The target was the cystatin fetuin-A-type domain of mouse alpha-2-HS-glycoprotein.

Target sequence: KLCPRCPLLTPFNDTNVVHTVNTALAAFNTQNNGTYFKLVEISRAQNVPLPVSTLVEFVIAATDCTAKEVTDPAKCNLLAEKQHGFCKANLMHNLGGEEVSVACKLF

Starting nanobody, numbered sequentially along the chain: QVQLQESGGGLVQPGGSLRLSCAASGFTFYFYAMSWVRQAPEKGLEWVSTISLGGHFTYYKDSVKGRFTVSRDNAKNTLYLQMNSLKPEDAAQYYCARLNPNRVRFDTSSIDLRGQGTQVTVSS

In silico complex, binder last:
Amino acid sequence: KLCPRCPLLTPFNDTNVVHTVNTALAAFNTQNNGTYFKLVEISRAQNVPLPVSTLVEFVIAATDCTAKEVTDPAKCNLLAEKQHGFCKANLMHNLGGEEVSVACKLF
Amino acid sequence: QVQLQESGGGLVQPGGSLRLSCAASGFTFYFYAMSWVRQAPEKGLEWVSTISLGGHFTYYKDSVKGRFTVSRDNAKNTLYLQMNSLKPEDAAQYYCARLNPNRVRFDTSSIDLRGQGTQVTVSS
Repeated sequence: KLCPRCPLLTPFNDTNVVHTVNTALAAFNTQNNGTYFKLVEISRAQNVPLPVSTLVEFVIAATDCTAKEVTDPAKCNLLAEKQHGFCKANLMHNLGGEEVSVACKLF
Repeated sequence: QVQLQESGGGLVQPGGSLRLSCAASGFTFYFYAMSWVRQAPEKGLEWVSTISLGGHFTYYKDSVKGRFTVSRDNAKNTLYLQMNSLKPEDAAQYYCARLNPNRVRFDTSSIDLRGQGTQVTVSS
């Protein structure tokens, strides 16, 4: 049965999905004055046509870097008994710009 | 300390080219979308271009589209603006700007850090 109002599921390699996850994670890390967190995996992604937005859910994990000091994320290693987090984010896009909201729960 | 330093300005003839650079230090550059903005004498600050944190999305003021190219090198913490086919109306102090990580506007309202600028002069 067709559901015209339902958000379409979106492949995790979609350009808007990748942009949304990267933007949300960057925003989380700038707000978080402690440990730098890296993406582990994307668990859900949807591009929404009205209003134009991208919804993502993803898993993050702590690294051996601090958020204020990281200059090269490739040099930050995941900690052996690392704290994880689950994040939900929404990036809304219009002609005048974009806005991301992100909320993460850490374990 | 947290800093943006612009360079590459100068005097060019109409139709000429310049490449501006902006060195970022004291913060994690690749967390931020970046803009170029400019200000001519006795005028307000004007948005020129914006680039996403990964460098894949670029946006331009209509009057510079096709002539200016914004780019970034996240390994070198550097933002660039290639300016071709320069016109007298492009003469201004050009500023590198870091944007609010939660809200990016294609204007000057989402700037949270700006450098001291570099002067571009276009004259015959």

All structures and outcomes here were predicted by computation, and none was confirmed by experiment.

The first mutant carried F106S, and the predicted verdict was detrimental. In the binder's CDR3 loop, F106 had rested against target L95, G96 and G97. Serine kept the main-chain hydrogen bond and packing with G96 but lost the flanking residues, and binder R105 also let go of G96. New contacts, including a salt bridge from binder R103 to target E99, did not compensate, suggesting that this glycine-rich turn suits a broad, flat side chain.

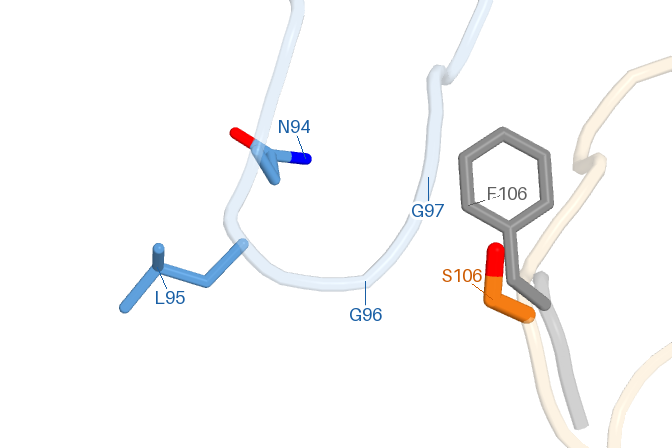
F106S beside target L95, G96 and G97, with the old side chain gray, the new one orange and the target's residues blue. Here and below, any dashes link polar atoms that lie close in one sampled model; the discussion ignores those that don't recur across predictions.

Carrying Y30V, the binder was predicted to interact far more weakly than the incumbent, still the starting design. Y30 in CDR1 had leaned on target P73, whereas the mutant could not be placed reliably on the target. Valine may have been too short to replace a ring lying against proline.

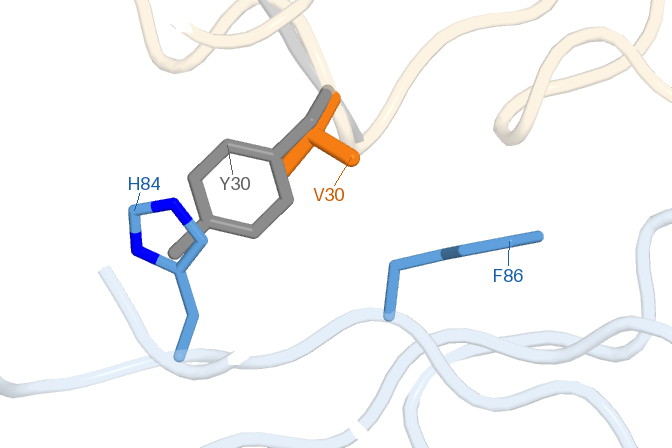
Y30V, with the old binder laid onto the new pose and target H84 and F86 drawn.

V104L was modelled as a probable impairment, and a large one. V104 in CDR3 had shared a backbone hydrogen bond with target strand residue E98, and with leucine no dependable arrangement emerged. Leucine offers the same backbone groups, so that bond alone did not explain the loss; valine's β-branching may have favored the extended shape needed for strand pairing.

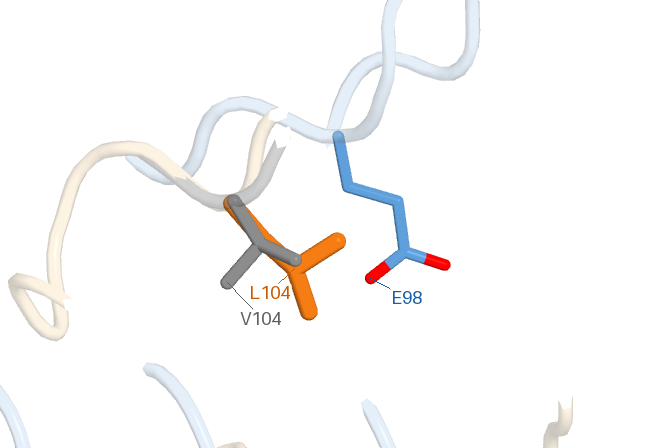
V104L beside target E98.

The computed outcome of P101V with R105L was a large loss. Valine preserved proline's contacts with target helix residues A27 and T30. Leucine only grazed target G96 and G97, giving up arginine's hydrogen bond to the G96 backbone. Binder F31 and Y32 also left target T30, although binder Y30 and F57 gained contacts. The pairing left each swap's share of the damage uncertain.

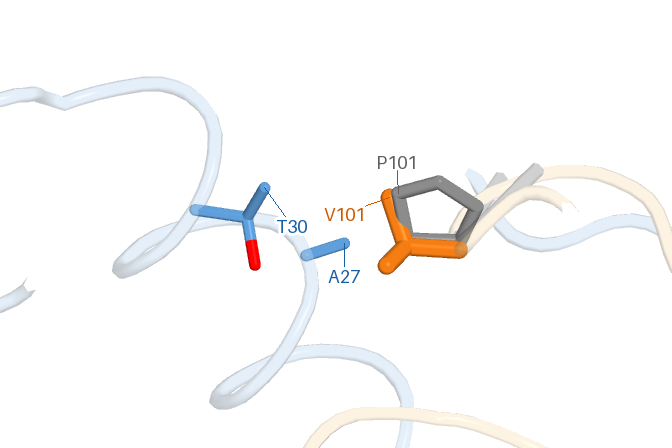
P101V beside target A27 and T30.

For P101L alone, the predicted verdict was strongly detrimental. Proline had sat against target A27 and T30, but the leucine mutant yielded no trustworthy pose. A plausible reading is that CDR3 passed too close to the helix to accommodate leucine's longer, forked side chain.

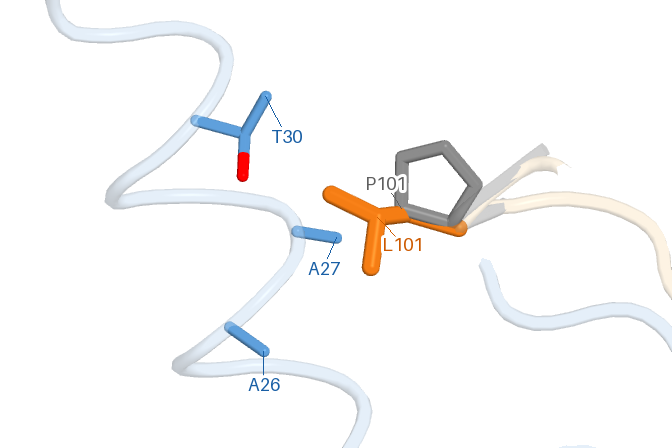
P101L beside target A26, A27 and T30.

With P101M, the modelled interaction was far weaker than the incumbent's. Methionine retained target A27 and T30 and added A26, yet binder F31 and Y32 both lost their packing against T30. The longer chain may have won its own contact by displacing CDR1 from the same helix.

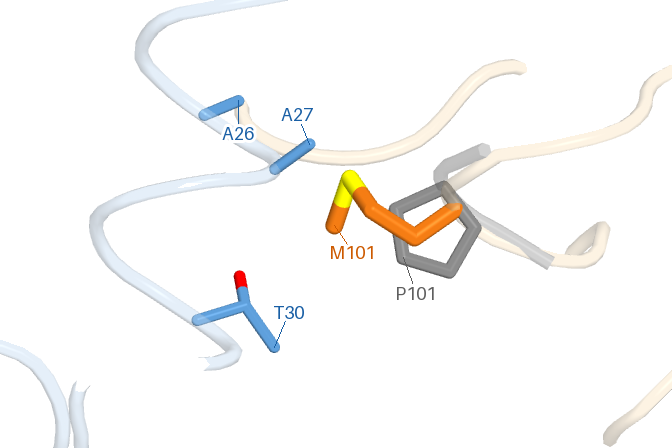
P101M beside target A26, A27 and T30.

N102K was predicted to be a probable improvement, and this mutant became the incumbent. Like asparagine, lysine hydrogen-bonded to target Q31 and paired its backbone with that of target V100. These unchanged contacts did not explain the gain.

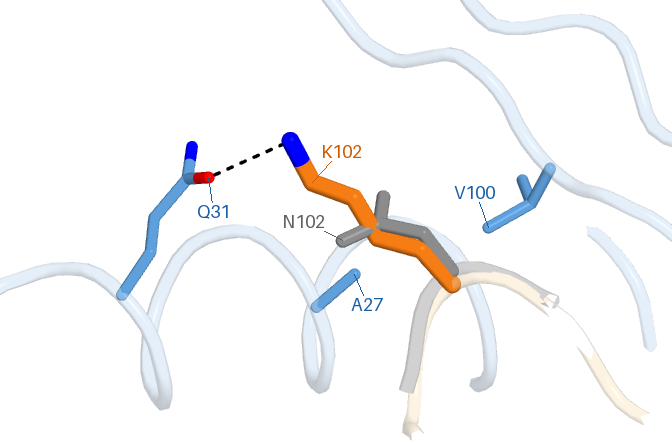
N102K beside target A27, Q31 and V100.

The expected result of Y30F was better engagement of the target, and the swap was carried forward with N102K. In the incumbent, tyrosine had hydrogen-bonded to target Y36 and touched P73. Phenylalanine gave up that bond and spread across target loop residues V70, T71 and P73. Nearby, binder T28 gained a hydrogen bond to the backbone of target K68, and binder F31 reached target A67. Removing the hydroxyl apparently freed the ring to settle more fully against the loop.

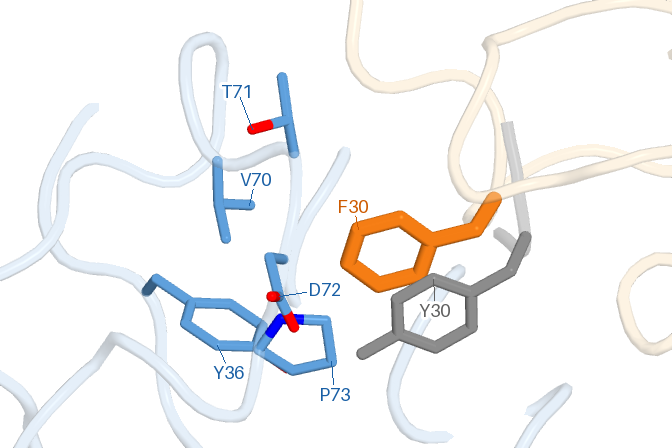
Y30F beside target Y36, V70, T71 and P73.

The F106Y mutant was judged inconsequential by prediction, so phenylalanine stayed. Tyrosine held the backbone hydrogen bond to target G96 and covered G96 and G97, though no longer L95. Serine had also lost L95 and fared worse, which suggested that having a ring over the glycines mattered more than reaching the leucine.

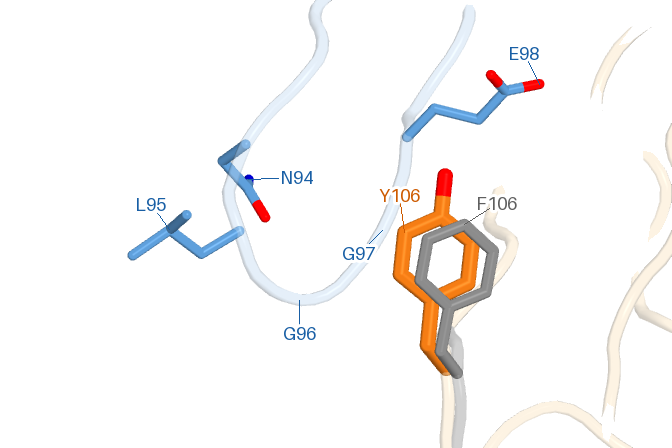
F106Y beside target L95, G96 and G97.

Carrying F31Q and P101V, the binder formed a slightly stronger predicted interaction and became the incumbent. Glutamine kept target A26 and T30 but shed phenylalanine's contacts with N29, Y36 and A67, while valine added target A26 to the A27 and T30 already held by proline. Binder F30 gained target Y36, and binder T28 lost its hydrogen bonds to the target backbone. Neither swap could be credited alone. Valine was evidently tolerable here, however, casting suspicion on R105L in the earlier pair, albeit in a different background.

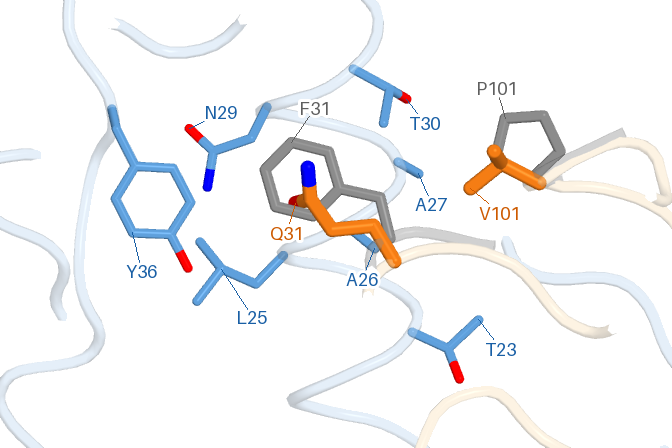
F31Q and P101V beside target A26, A27, N29, T30 and Y36.

V101L came out of the modelling as a probable impairment. Valine had spanned target A26, A27 and T30, whereas leucine held only T30; binder Y32 also lost that threonine, and binder F30 lost target Y36. Leucine had now fared poorly in place of both proline and valine, consistent with a shape ill suited to this shallow helical surface.

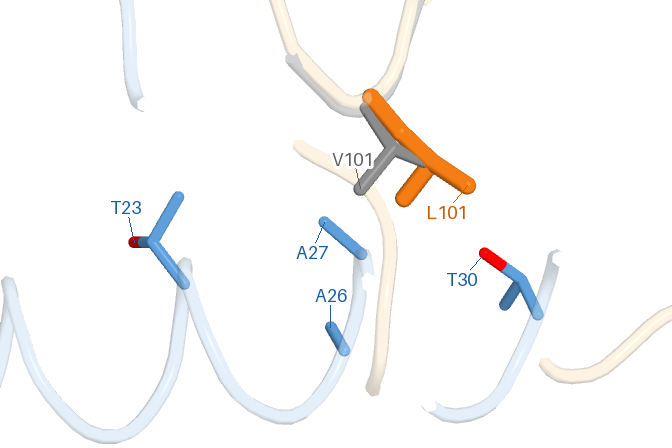
V101L beside target A26, A27 and T30.

The computed outcome of K102Y with F106H was essentially no change, and neither swap was kept. Tyrosine maintained the backbone bond to target V100 and the contact with A27, while packing against target Q31 instead of V100. Histidine stayed on target G96 and G97 but lost H93 and L95, both touched by phenylalanine in this incumbent. Unless opposing effects cancelled, a smaller, more polar ring was enough at binder position 106.

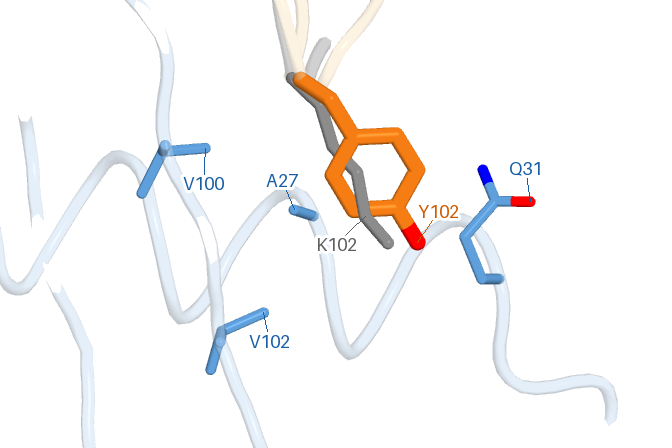
K102Y beside target A27, Q31 and V100.

For the mutant combining R103K and F106S, the predicted verdict was detrimental. Lysine settled against target E99, which arginine had only brushed. Serine preserved the backbone bond to target G96 but none of phenylalanine's packing with H93, L95, G96 and G97. Because F106S had been harmful by itself, it was the likelier cause, while the effect of R103K remained unresolved.

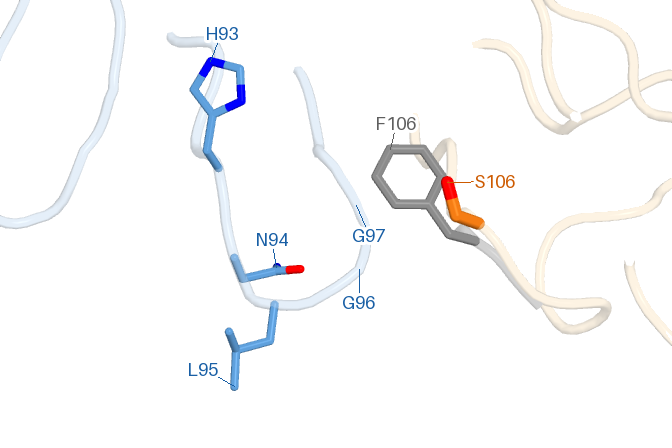
F106S beside target H93, L95, G96 and G97.

Bearing L53N and R105Y, the binder was expected to interact more weakly than the incumbent. In CDR2, asparagine lost leucine's packing against target T23 and merely skimmed the helix. Tyrosine exchanged arginine's hold on target G96 for hydrogen bonds to N94 and E99 and packing with G97 and E99. Binder V101 also left target T30. The new polar contacts did not yield a better design, though the loss could not be assigned to either swap.

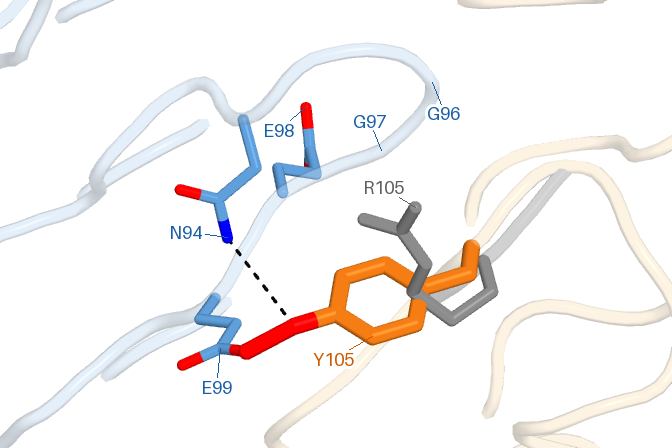
R105Y beside target N94, G96, G97 and E99.

K102W was a probable impairment in the prediction. Tryptophan kept the backbone bond to target V100 and extended lysine's packing to target Q31 and V102. Meanwhile binder V101 lost target A26 and T30, and binder R105 lost its hydrogen bond to target G96. Since tyrosine had seemed tolerable here, the larger indole may have exceeded what CDR3 could accommodate, despite fresh contacts elsewhere.

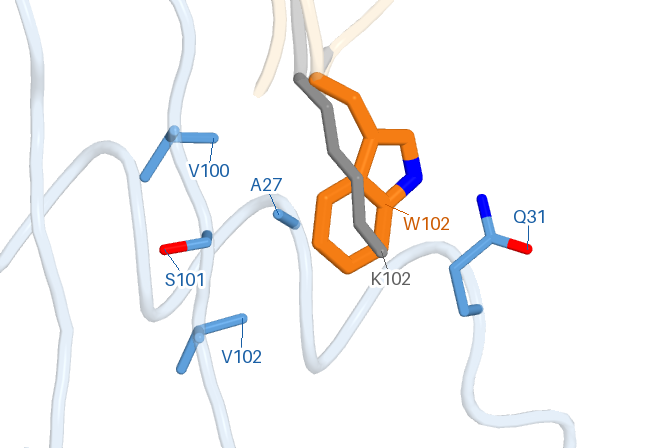
K102W beside target A27, Q31, V100 and V102.

The modelled outcome of V101I with F106H was no appreciable change, and the incumbent stood. Isoleucine matched valine's contacts with target A26, A27 and T30, while histidine retained only the packing and backbone bond at target G96. The contrast between isoleucine and its isomer leucine hinted that branching near the backbone mattered more than volume at binder position 101, although isoleucine was not tested alone.

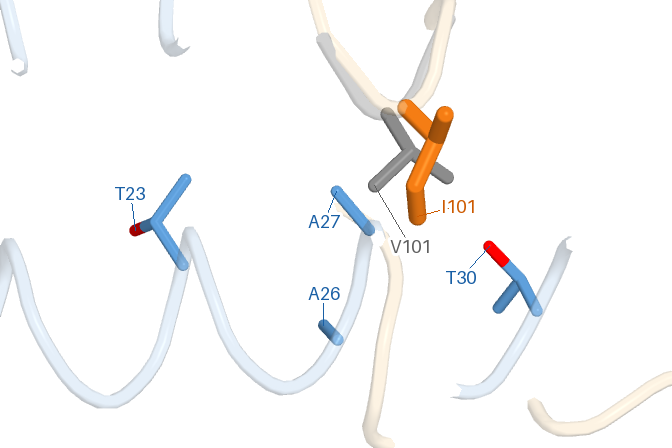
V101I beside target A26, A27 and T30.

The L53V mutant drew a detrimental verdict from the prediction. Leucine had reached target T23, but valine lay only loosely near N22, T23 and A26, and binder V101 lost its contact with A26. As asparagine had also fallen short of the helix, this position seemed to need leucine's nonpolar reach.

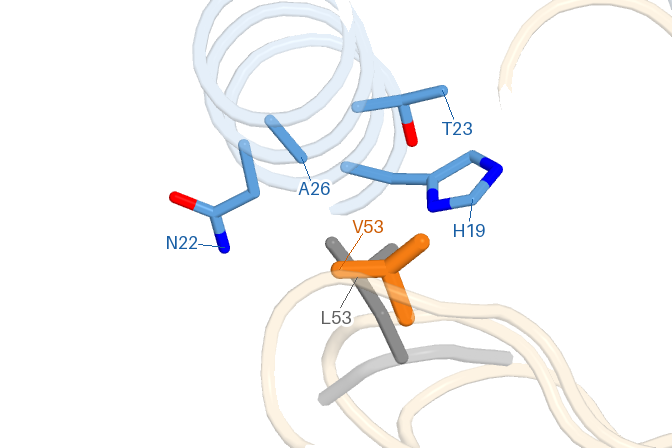
L53V beside target N22, T23 and A26.

Carrying F57Y, the binder formed a predicted interaction that roughly matched the incumbent's, and the swap was not retained. The CDR2 ring still lay against target T15 and H19, and tyrosine added hydrogen bonding to target N16, including its backbone. Such bonds may merely have replaced those that the same groups would otherwise make with water.

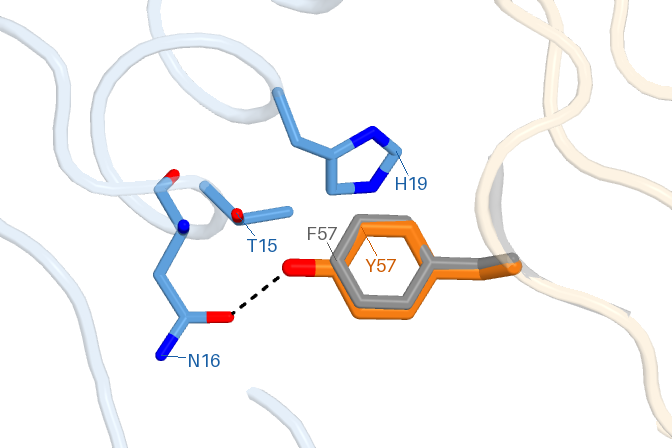
F57Y beside target T15, N16 and H19.

The best design overall carried Y30F, F31Q, P101V and N102K. It ranked far above the starting design, and its interface was predicted with confidence.

Final sequence: QVQLQESGGGLVQPGGSLRLSCAASGFTFFQYAMSWVRQAPEKGLEWVSTISLGGHFTYYKDSVKGRFTVSRDNAKNTLYLQMNSLKPEDAAQYYCARLNVKRVRFDTSSIDLRGQGTQVTVSS

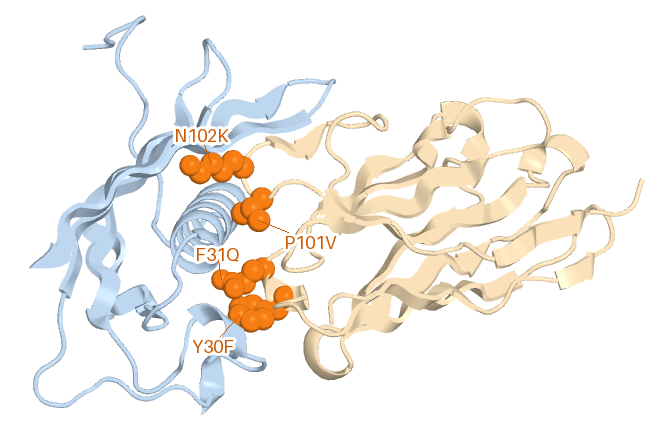
The whole final complex, with the target pale blue, the binder pale orange and the side chains that differ from the start as orange spheres.

The predictions favored a binder that covered the target helix from T15 to T30, with CDR1 also reaching the loop around target V70 and CDR3 running along target G96 to V100. In CDR1, binder position 30 did best with phenylalanine, while binder Q31 and Y32 rested on the helix. In CDR2, leucine was preferred at 53, and either phenylalanine or tyrosine served at 57.

In CDR3, binder positions 102, 104 and 106 supplied the backbone hydrogen bonds. The favored side chains were compact or β-branched at 101, lysine at 102, valine at 104 and aromatic at 106. Arginine remained the safer choice at 105, although its replacements were tested only in pairs. The predictions argued against valine at 30 or 53, serine at 106, leucine or methionine at 101, tryptophan at 102 and leucine at 104, and more generally against bulk that gained contacts for one residue at the expense of its neighbors.